# A helical minibinder against a Rhodobacterales acetyltransferase

The target was a GNAT family acetyltransferase from Rhodobacterales, possibly one domain of a longer protein. Its site was a mostly helical, largely hydrophobic surface bordered by arginines.

Target sequence: MIVSSGLPPGQTADAARLYWQAFGGKLHRVLGPEDRALAFIAQVVDPGHVISATDAGGTLIGIAGFKTHRGAFVAGGLRDLVRFYGLAGALWRSALLSLLARDTENRRMLTDGLAVAAPARGHGVGTALIDALSQEARRRGYPGLRLDVVDTNPRAQALYTRLGFEIEKETSIGPLRHIFGFRRTITMVRPV

The starting binder had 63 residues and met the site with two helices.

Starting sequence: MSLVERLEELFDVFVRILRELMELYDDAEGDDEERRRIVRIFMRFIRIGRRAERLFVEEERRR

Folding the sequences together gives this model.
């Protein structure tokens, strides 16, 4: 397994598929159908805001996206949504995404898109990605990592606890639960 | 004012309405009936956006 800063050339489509496999259930009502969502995500991926893991054959097996004051892994805006969903479609989609988004703090580096391919799970890929994210946060001058876990994913919460993250707060998403299928986000943090 | 600027204003109004509904939902903590009413209104606005999108697709197909 090779862990690298950034996304290797030619792998944006694979990165979009990994992202959608991990987050598509929450995002389907806003970005679906899948083929359109994959095209949108592949267009707006910033390869400079991700840590990638590849196997010996060069296949992408994991990603860990992050957000800084300079950008984000999945960075698209209203103009990008108009391109893929039209004017009317972009209006309600971008409104919902903007209400869900968490980008008000600059104290910690926000992890946004940790995904490991199903065949590669249980082989330390997630741990390696988090360790590389910590190195990236240190290099960029952040004192820690932050990630948000949905309340319907206790396995992810347990994993991040084992990796040294501690719960900082829980935040209700209110009526957005009827769109995204979860009720609360759990903010977890780790010093780097 | 250009068409693009008018559409950006509609986006801002739409987001503000939804944000206000989220605040009303939070303020209604402990009042399940009021919260259900607020959710119905919130979802009505979402359905309006979805219906508008369908109408634009139909108009483009006919051109």
């Amino acid at each position: 397994m090779i862990v690298s800063s950034g996304l290797p050339p030619g792998q944006t489509a694979d990165a979009a598929r990994l992202y959608w496999q991990a987050f598509g259930g929450k995002l389907h009502r806003v970005l679906g159908p899948e083929d359109r969502a994959l095209a949108f995500i592949a267009q707006v991926v910033d390869p400079g805001h991700v840590i990638s893991a590849t196997d010996a054959g060069g296949t992408l097996i994991g990603i860990a996206g992050f957000k800084t004051h300079r950008g984000a892994f999945v960075a698209g805006g209203l103009r990008d949504l108009v391109r893929f969903y039209g004017l009317a479609g972009a209006l309600w989609r971008s409104a919902l995404l903007s209400l869900l988004a968490r980008d008000t703090e600059n104290r910690r580096m926000l992890t946004d898109g940790l995904a490991v391919a199903a065949p590669a799970r249980g082989h330390g890929v997630g741990t390696a990605l988090i360790d590389a994210l910590s190195q990236e946060a240190r290099r960029r001058g952040y004192p820690g990592l932050r990630l948000d876990v949905v309340d319907t994913n206790p396995r992810a919460q347990a994993l991040y606890t084992r990796l040294g993250f501690e719960i900082e707060k829980e935040t209700s998403i209110g009526p957005l639960r009827h769109i995204f299928g979860f009720r609360r986000t759990i903010t977890m943090v780790r010093p780097v | 004012m250009s068409l693009v600027e008018r559409l950006e204003e509609l986006f801002d109004v739409f987001v503000r309405i939804l944000r206000e509904l989220m605040e009303l939902y939070d303020d209604a903590e402990g009042d399940d009936e009021e919260r259900r009413r607020i959710v119905r209104i919130f979802m009505r606005f979402i359905r309006i956006g979805r219906r508008a999108e369908r109408l634009f697709v139909e108009e483009e197909r006919r051109r």

All structures and effects reported here were computed by structure prediction, and none was measured. Replacements always refer to the binder; residues numbered above 63 belong to the target.

## The central face and the Arg79 edge

The first design combined F14Y, V39I and F42M. Phe14 had rested against target Trp92 and Ala95, Val39 against His178, and Phe42 against Leu96, Pro175 and Leu176. According to the prediction, the replacements made the binder far worse at holding the target. No reliable complex emerged, leaving the cause open, though a tyrosine hydroxyl may have been costly to bury.

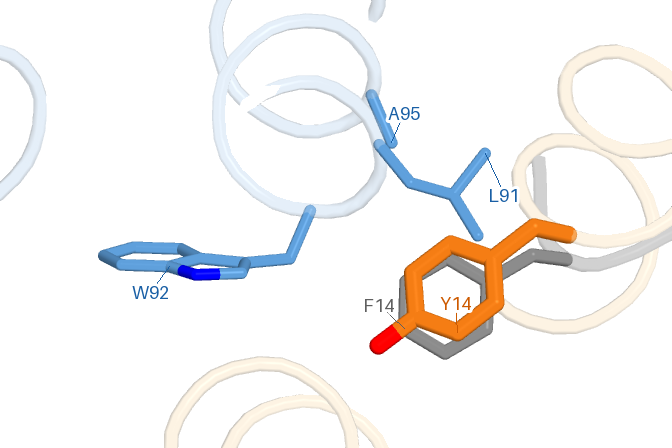
F14Y beside target Leu91, Trp92 and Ala95, with the old side chain gray, the new one orange and target residues blue. The close-ups each come from a single predicted structure, whose polar contacts are dashed; the description keeps to bonds found in a majority of the models.

Next came L7Y, L18Y, Y25F and R50K. Leu7 had touched target Leu87, Leu18 had met Leu99, Tyr25 had covered Gly174 and Pro175, and Arg50 had lain against Trp92. The set was classified as strongly affinity-reducing in the prediction. The binder's placement was uncertain; the bulkier tyrosines may have crowded the target's leucines.

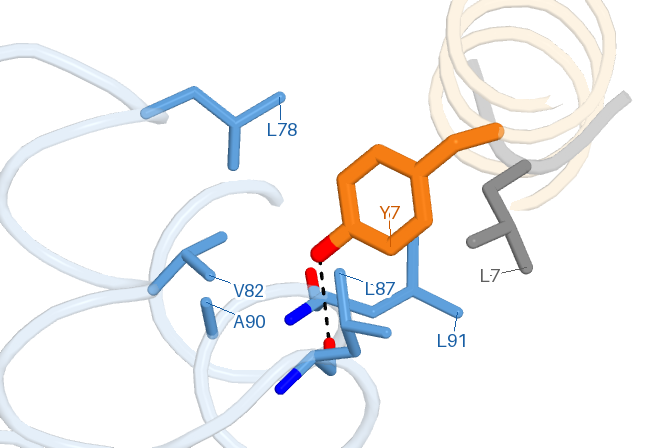
L7Y with target Leu78, Val82, Leu87, Ala90 and Leu91.

V4M and V57D changed two valines that had made no lasting contact with the target. Together they were expected to improve binding greatly, and this became the best design so far. Met4 reached target Arg79 and Val82, while Asp57 stayed clear. Methionine's longer, flexible chain probably extended the interface, although it was not tested alone.

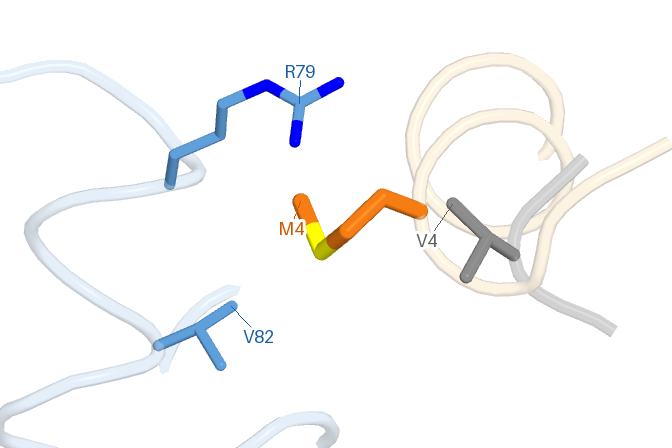
V4M with target Arg79 and Val82.

## Around Trp92 and Ala95

Y25M, I46T, R50L and E53N followed. Tyr25 had covered the target's Gly174 loop, Ile46 had touched Leu96, and Arg50 had met Trp92. Glu53, lying over Ala88 and Gly89, had formed a hydrogen bond to Trp92 and a salt bridge with Arg93. Under these replacements, predicted affinity fell sharply. No dependable pose was found, but neutral asparagine could not have kept that salt bridge.

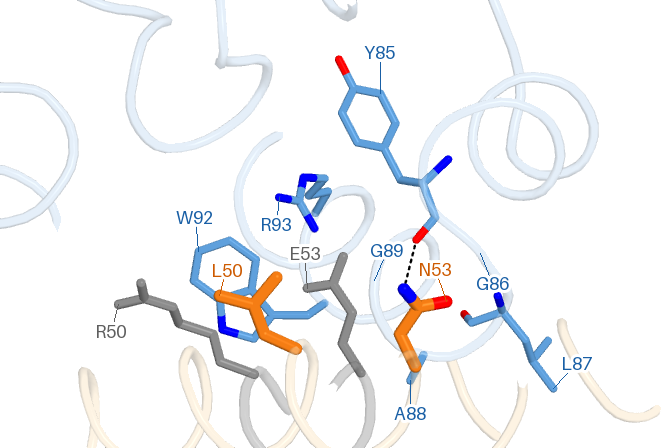
E53N and R50L near target Ala88, Gly89, Trp92 and Arg93.

Another design carried M22L, I46L, E53D and F56I. Met22 had spanned target Leu99, Pro175 and Leu176, Ile46 had met Leu96, Glu53 had bonded to Trp92 and Arg93, and Phe56 had touched Ala88. Modelled with the target, the variant seemed a much weaker binder. Its position could not be settled. Aspartate retained the charge but perhaps lacked glutamate's reach.

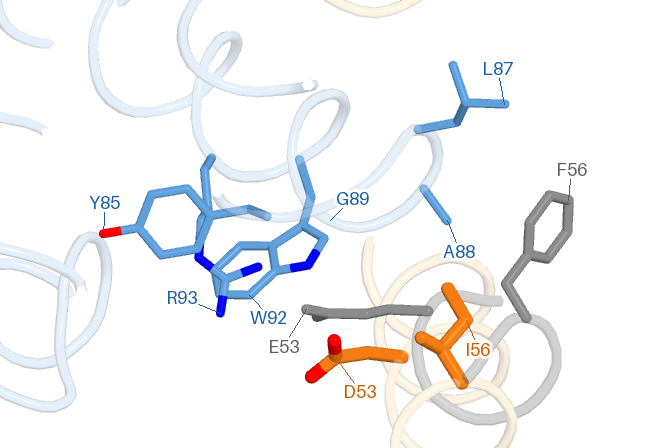
E53D and F56I, laid onto the earlier design's pose, near target Ala88, Trp92 and Arg93.

M4S, L10F, F11W and F56P altered Met4 at target Arg79 and Val82, Leu10 at Leu91, Phe11 among Leu78, Leu91, Ser94 and Ala95, and Phe56 at Ala88. The variant showed greatly reduced predicted binding. Phe10 kept Leu91, and Trp11 hydrogen-bonded to Ser94 but left Leu78. Ser4 only grazed Arg79, Pro56 lost contact, and binder Glu8 lost its salt bridge with Arg79. These losses probably outweighed the new bond, and proline may have disturbed the helix.

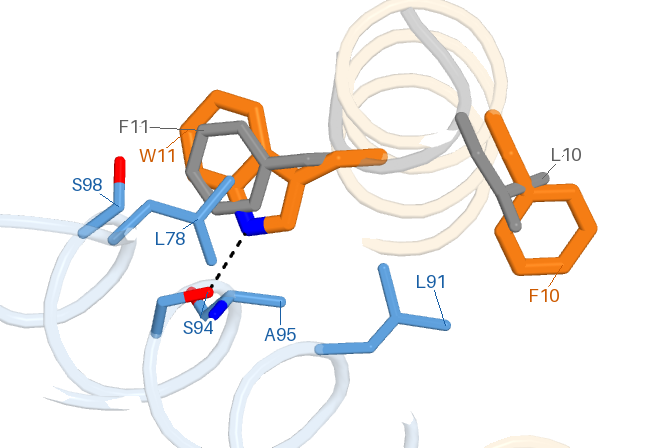
F11W and L10F with target Leu78, Leu91, Ser94, Ala95 and Ser98.

L3I, D27E and R50E came next. Leu3 had touched target Leu87, Asp27 had no steady partner, and Arg50 had rested on Trp92 near the like charge of target Arg29. The prediction made this binder better at holding the target, and it became the best design so far. Glu50 kept Trp92 and formed a salt bridge with Arg29; Ile3 loosened from Leu87, while binder Leu7 gained Leu91. Turning repulsion into attraction plausibly helped, though it was not isolated.

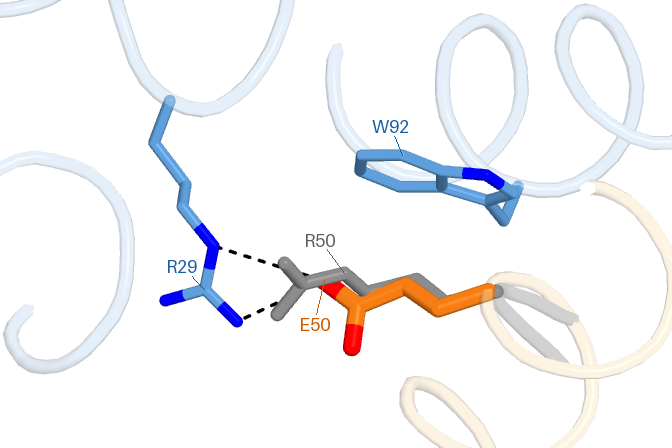
R50E with target Arg29 and Trp92.

F14A, I38V, I46V and E60A each shortened a side chain. Phe14 had touched target Leu91, Trp92 and Ala95, and Ile46 had met Leu96; the other two lacked steady contacts. The computed classification was affinity-enhancing, making this the best design so far. Ala14 only brushed Ala95, but Val46 added Ile179, binder Phe11 gained Ser98 and Met43 gained His178. Less bulk may have let the helices settle against the target.

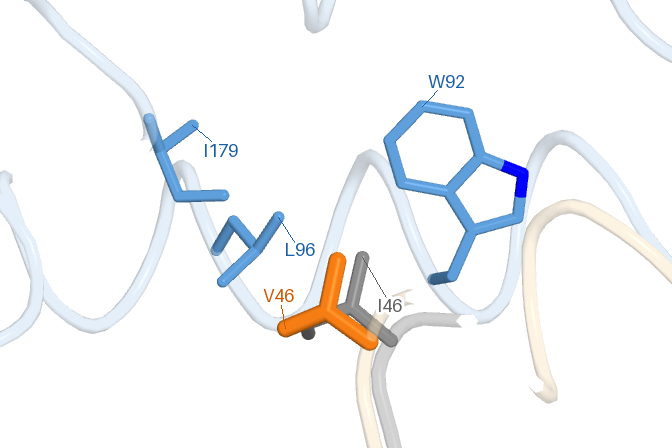
I46V with target Trp92, Leu96 and Ile179.

F11G, L18V and E50K changed Phe11 against target Leu78, Ser94, Ala95 and Ser98, Leu18 against Leu99, and Glu50 at Arg29 and Trp92. They were expected to weaken binding greatly. Gly11 made only faint contact, Val18 kept Leu99, and both salt bridges, to target Arg29 and Arg79, disappeared. Removing the ring probably left a cavity, and glycine also tends to destabilize helices.

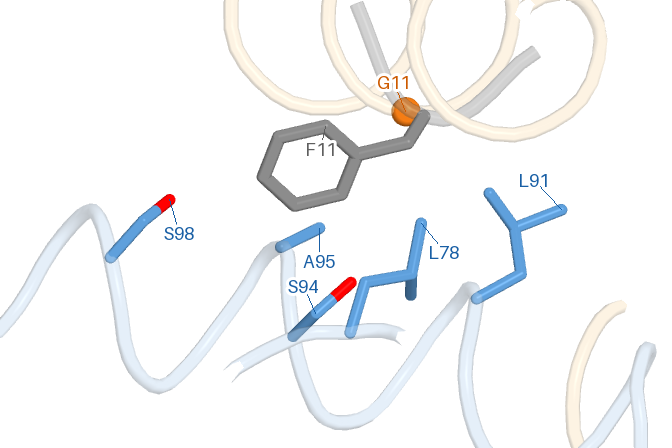
F11G with target Leu78, Leu91, Ser94, Ala95 and Ser98.

## The charged rim

In the design with L7V, Y25V, A52K and E53K, Leu7 had joined target Leu78, Leu87 and Leu91, and Tyr25 had covered Gly174 and Pro175. Ala52 had skimmed Ala88, and Glu53 had held Trp92 and Arg93. Under this set, computed affinity dropped steeply. The model could not place the binder reliably; lysines near target Arg93 may have been repelled.

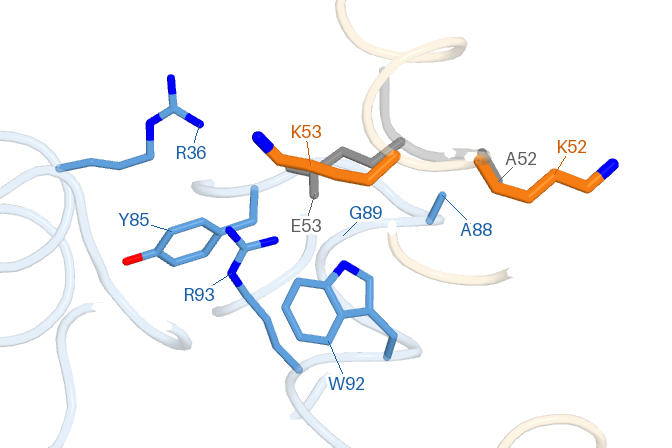
E53K and A52K near target Arg36, Ala88, Trp92 and Arg93.

L7M, E8Q and E53Q changed Leu7 in the target's leucine cluster and neutralized the glutamates paired with Arg79 and Arg93. In the modelled complex, this looked a far weaker binder. Met7 kept only Leu87, Gln8 scarcely reached Leu78, and Gln53 hydrogen-bonded to the Tyr85 backbone instead. Since glutamine nearly matches glutamate in shape, lost charge was a likely contributor.

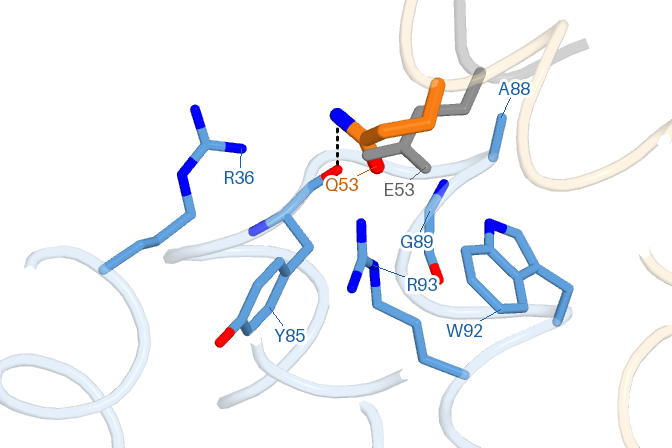
E53Q near target Tyr85, Gly89, Trp92 and Arg93.

E8D, E50D and A52Y shortened Glu8, at target Leu78 and Arg79, and Glu50, at Arg29 and Trp92, while enlarging Ala52 beside Ala88. The variant showed much poorer predicted binding. Asp8 lost its salt bridge, and Asp50 kept its own but left Trp92. Tyr52 lay against Ala88, and binder Glu53 lost its hydrogen bond to Trp92. The acids apparently needed length as well as charge, though the tyrosine may also have interfered.

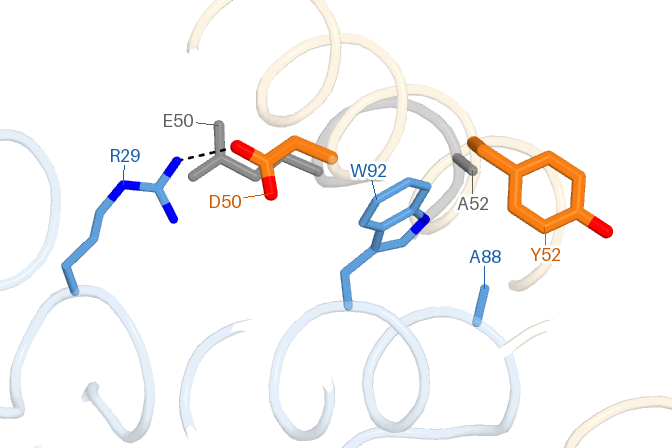
E50D and A52Y with target Arg29, Ala88 and Trp92.

## Along the hydrophobic face to the Pro175 loop

L10I, V15F and L18A changed the residues facing target Leu91, Ala95 and Leu99, respectively. By the prediction, they left the binder worse at holding the target. Ile10 kept Leu91 and Phe15 spread onto Ser98 and Leu99, but Ala18 hardly reached Leu99, and binder Phe11 shifted from Leu78 and Ser98 to Leu91. The new ring may have displaced Phe11 without compensating for the missing leucine.

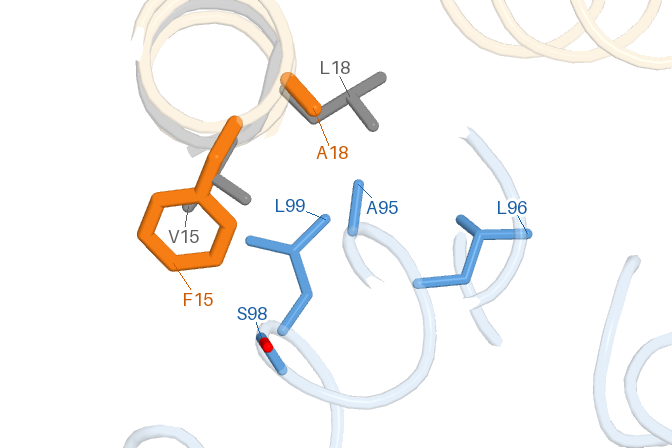
V15F and L18A with target Ala95, Leu96, Ser98 and Leu99.

F42W, E50W and E53S replaced Phe42, against target Leu96, Pro175 and Leu176, and the glutamates paired with Arg29 and Arg93. The predicted class was strongly affinity-reducing. Trp42 traded Leu96 for Ile179, Trp50 spread over target Val30, Trp92, Arg93 and Leu96, and Ser53 touched only Ala88. Both salt bridges went, and binder Met4 left Arg79 and Val82, suggesting that the whole binder had shifted.

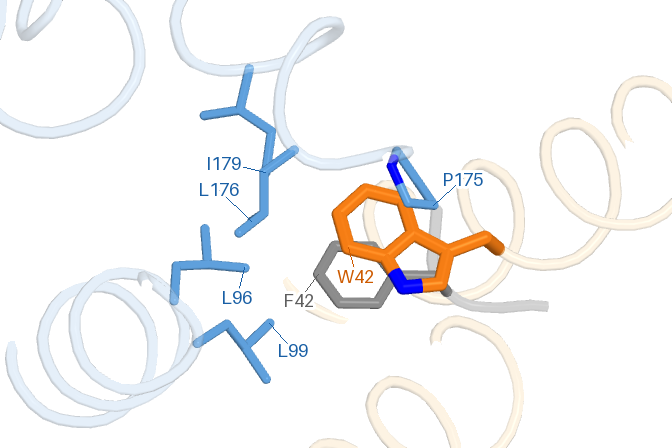
F42W with target Leu96, Leu99, Pro175, Leu176 and Ile179.

F11Y and E50K revisited Phe11, between target Leu78 and Ser98, and Glu50, at Arg29 and Trp92. They were expected to leave binding about as it was. Tyr11 kept Leu78, Ser94 and Ala95, while Lys50 retained Trp92 without the salt bridge. That bridge therefore seemed dispensable, unless tyrosine offset its loss, which pointed away from E50K as the main problem in the F11G design.

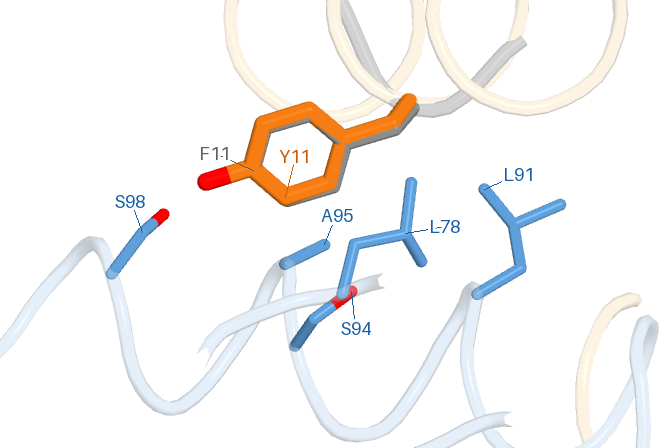
F11Y with target Leu78, Leu91, Ser94, Ala95 and Ser98.

L10I, V39L, G49P and E50V altered Leu10 at target Leu91, Val39 at Pro175 and His178, Gly49 just touching Trp92, and Glu50 at Arg29 and Trp92. Under them, modelled affinity went far down. Ile10 and Leu39 kept their partners, Val50 kept only Trp92, and Pro49 met Leu91 and Trp92. Binder Phe42 lost Leu96 and Met43 lost His178, perhaps because proline distorted their helix.

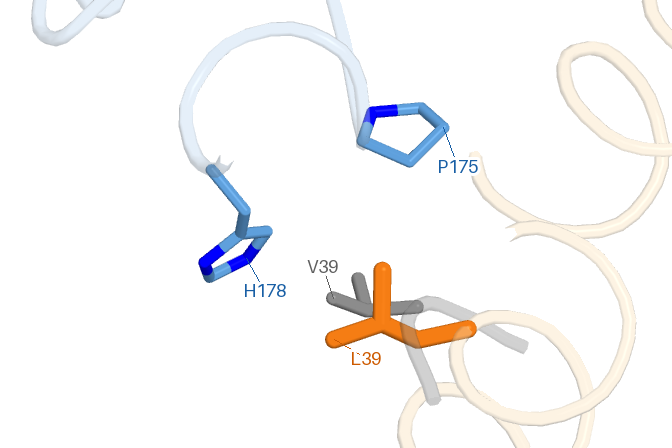
V39L with target Pro175 and His178.

F11Y and E50K, at the target's Ala95 and Trp92 patches, were also combined with Y25W and F56I. Tyr25 had covered Gly174 and Pro175, and Phe56 had touched Ala88. Modelled in complex, the variant seemed about equal to the best design so far. Tyr11 kept the ring's contacts, Lys50 again lacked the salt bridge, Trp25 added Ser172, and Ile56 eased away from Ala88. Both added replacements appeared tolerated.

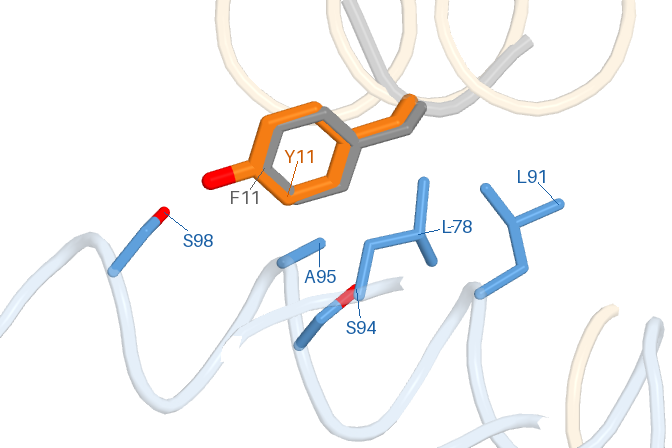
F11Y in this combination, with target Leu78, Leu91, Ser94, Ala95 and Ser98.

## What the target asked of a binder

The best design overall carried L3I, V4M, F14A, D27E, I38V, I46V, R50E, V57D and E60A. Its predicted binding was far better than the starting binder's, and its interface was modelled with confidence.

Final sequence: MSIMERLEELFDVAVRILRELMELYDEAEGDDEERRRVVRIFMRFVRIGERAERLFDEEARRR

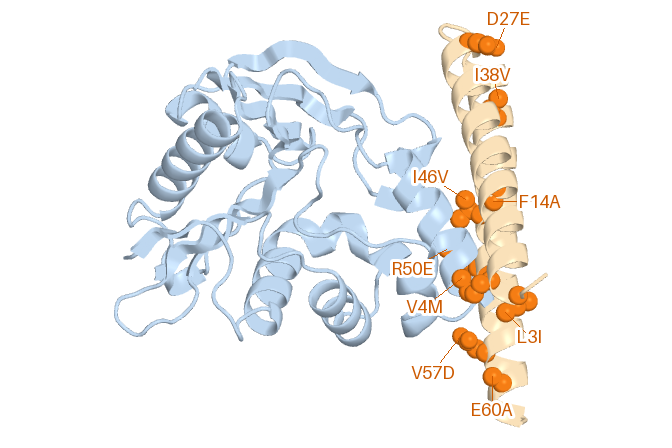
The final complex, with the target pale blue, the binder pale orange and side chains differing from the start as orange spheres.

The predictions favored a continuous hydrophobic face: binder Met4 at target Arg79 and Val82, Leu7 in the leucine cluster, phenylalanine or tyrosine at position 11, and Leu18 at Leu99. Met22, Phe42 and an aromatic residue at 25 covered the Pro175 region, with Val39 and Met43 at His178. Small residues suited positions 14 and 46.

At the rim, they favored glutamate at binder positions 8 and 53, facing target Arg79 and Arg93. Every design that replaced either was predicted to bind far worse. Position 50 accepted glutamate or, alongside Tyr11, lysine, both long enough to lie against Trp92.

The predictions discouraged helical prolines, glycine at 11, shortened or neutralized rim glutamates, and added bulk at 7, 14 or 18. Because replacements always came in groups, these single-position preferences remained inferences.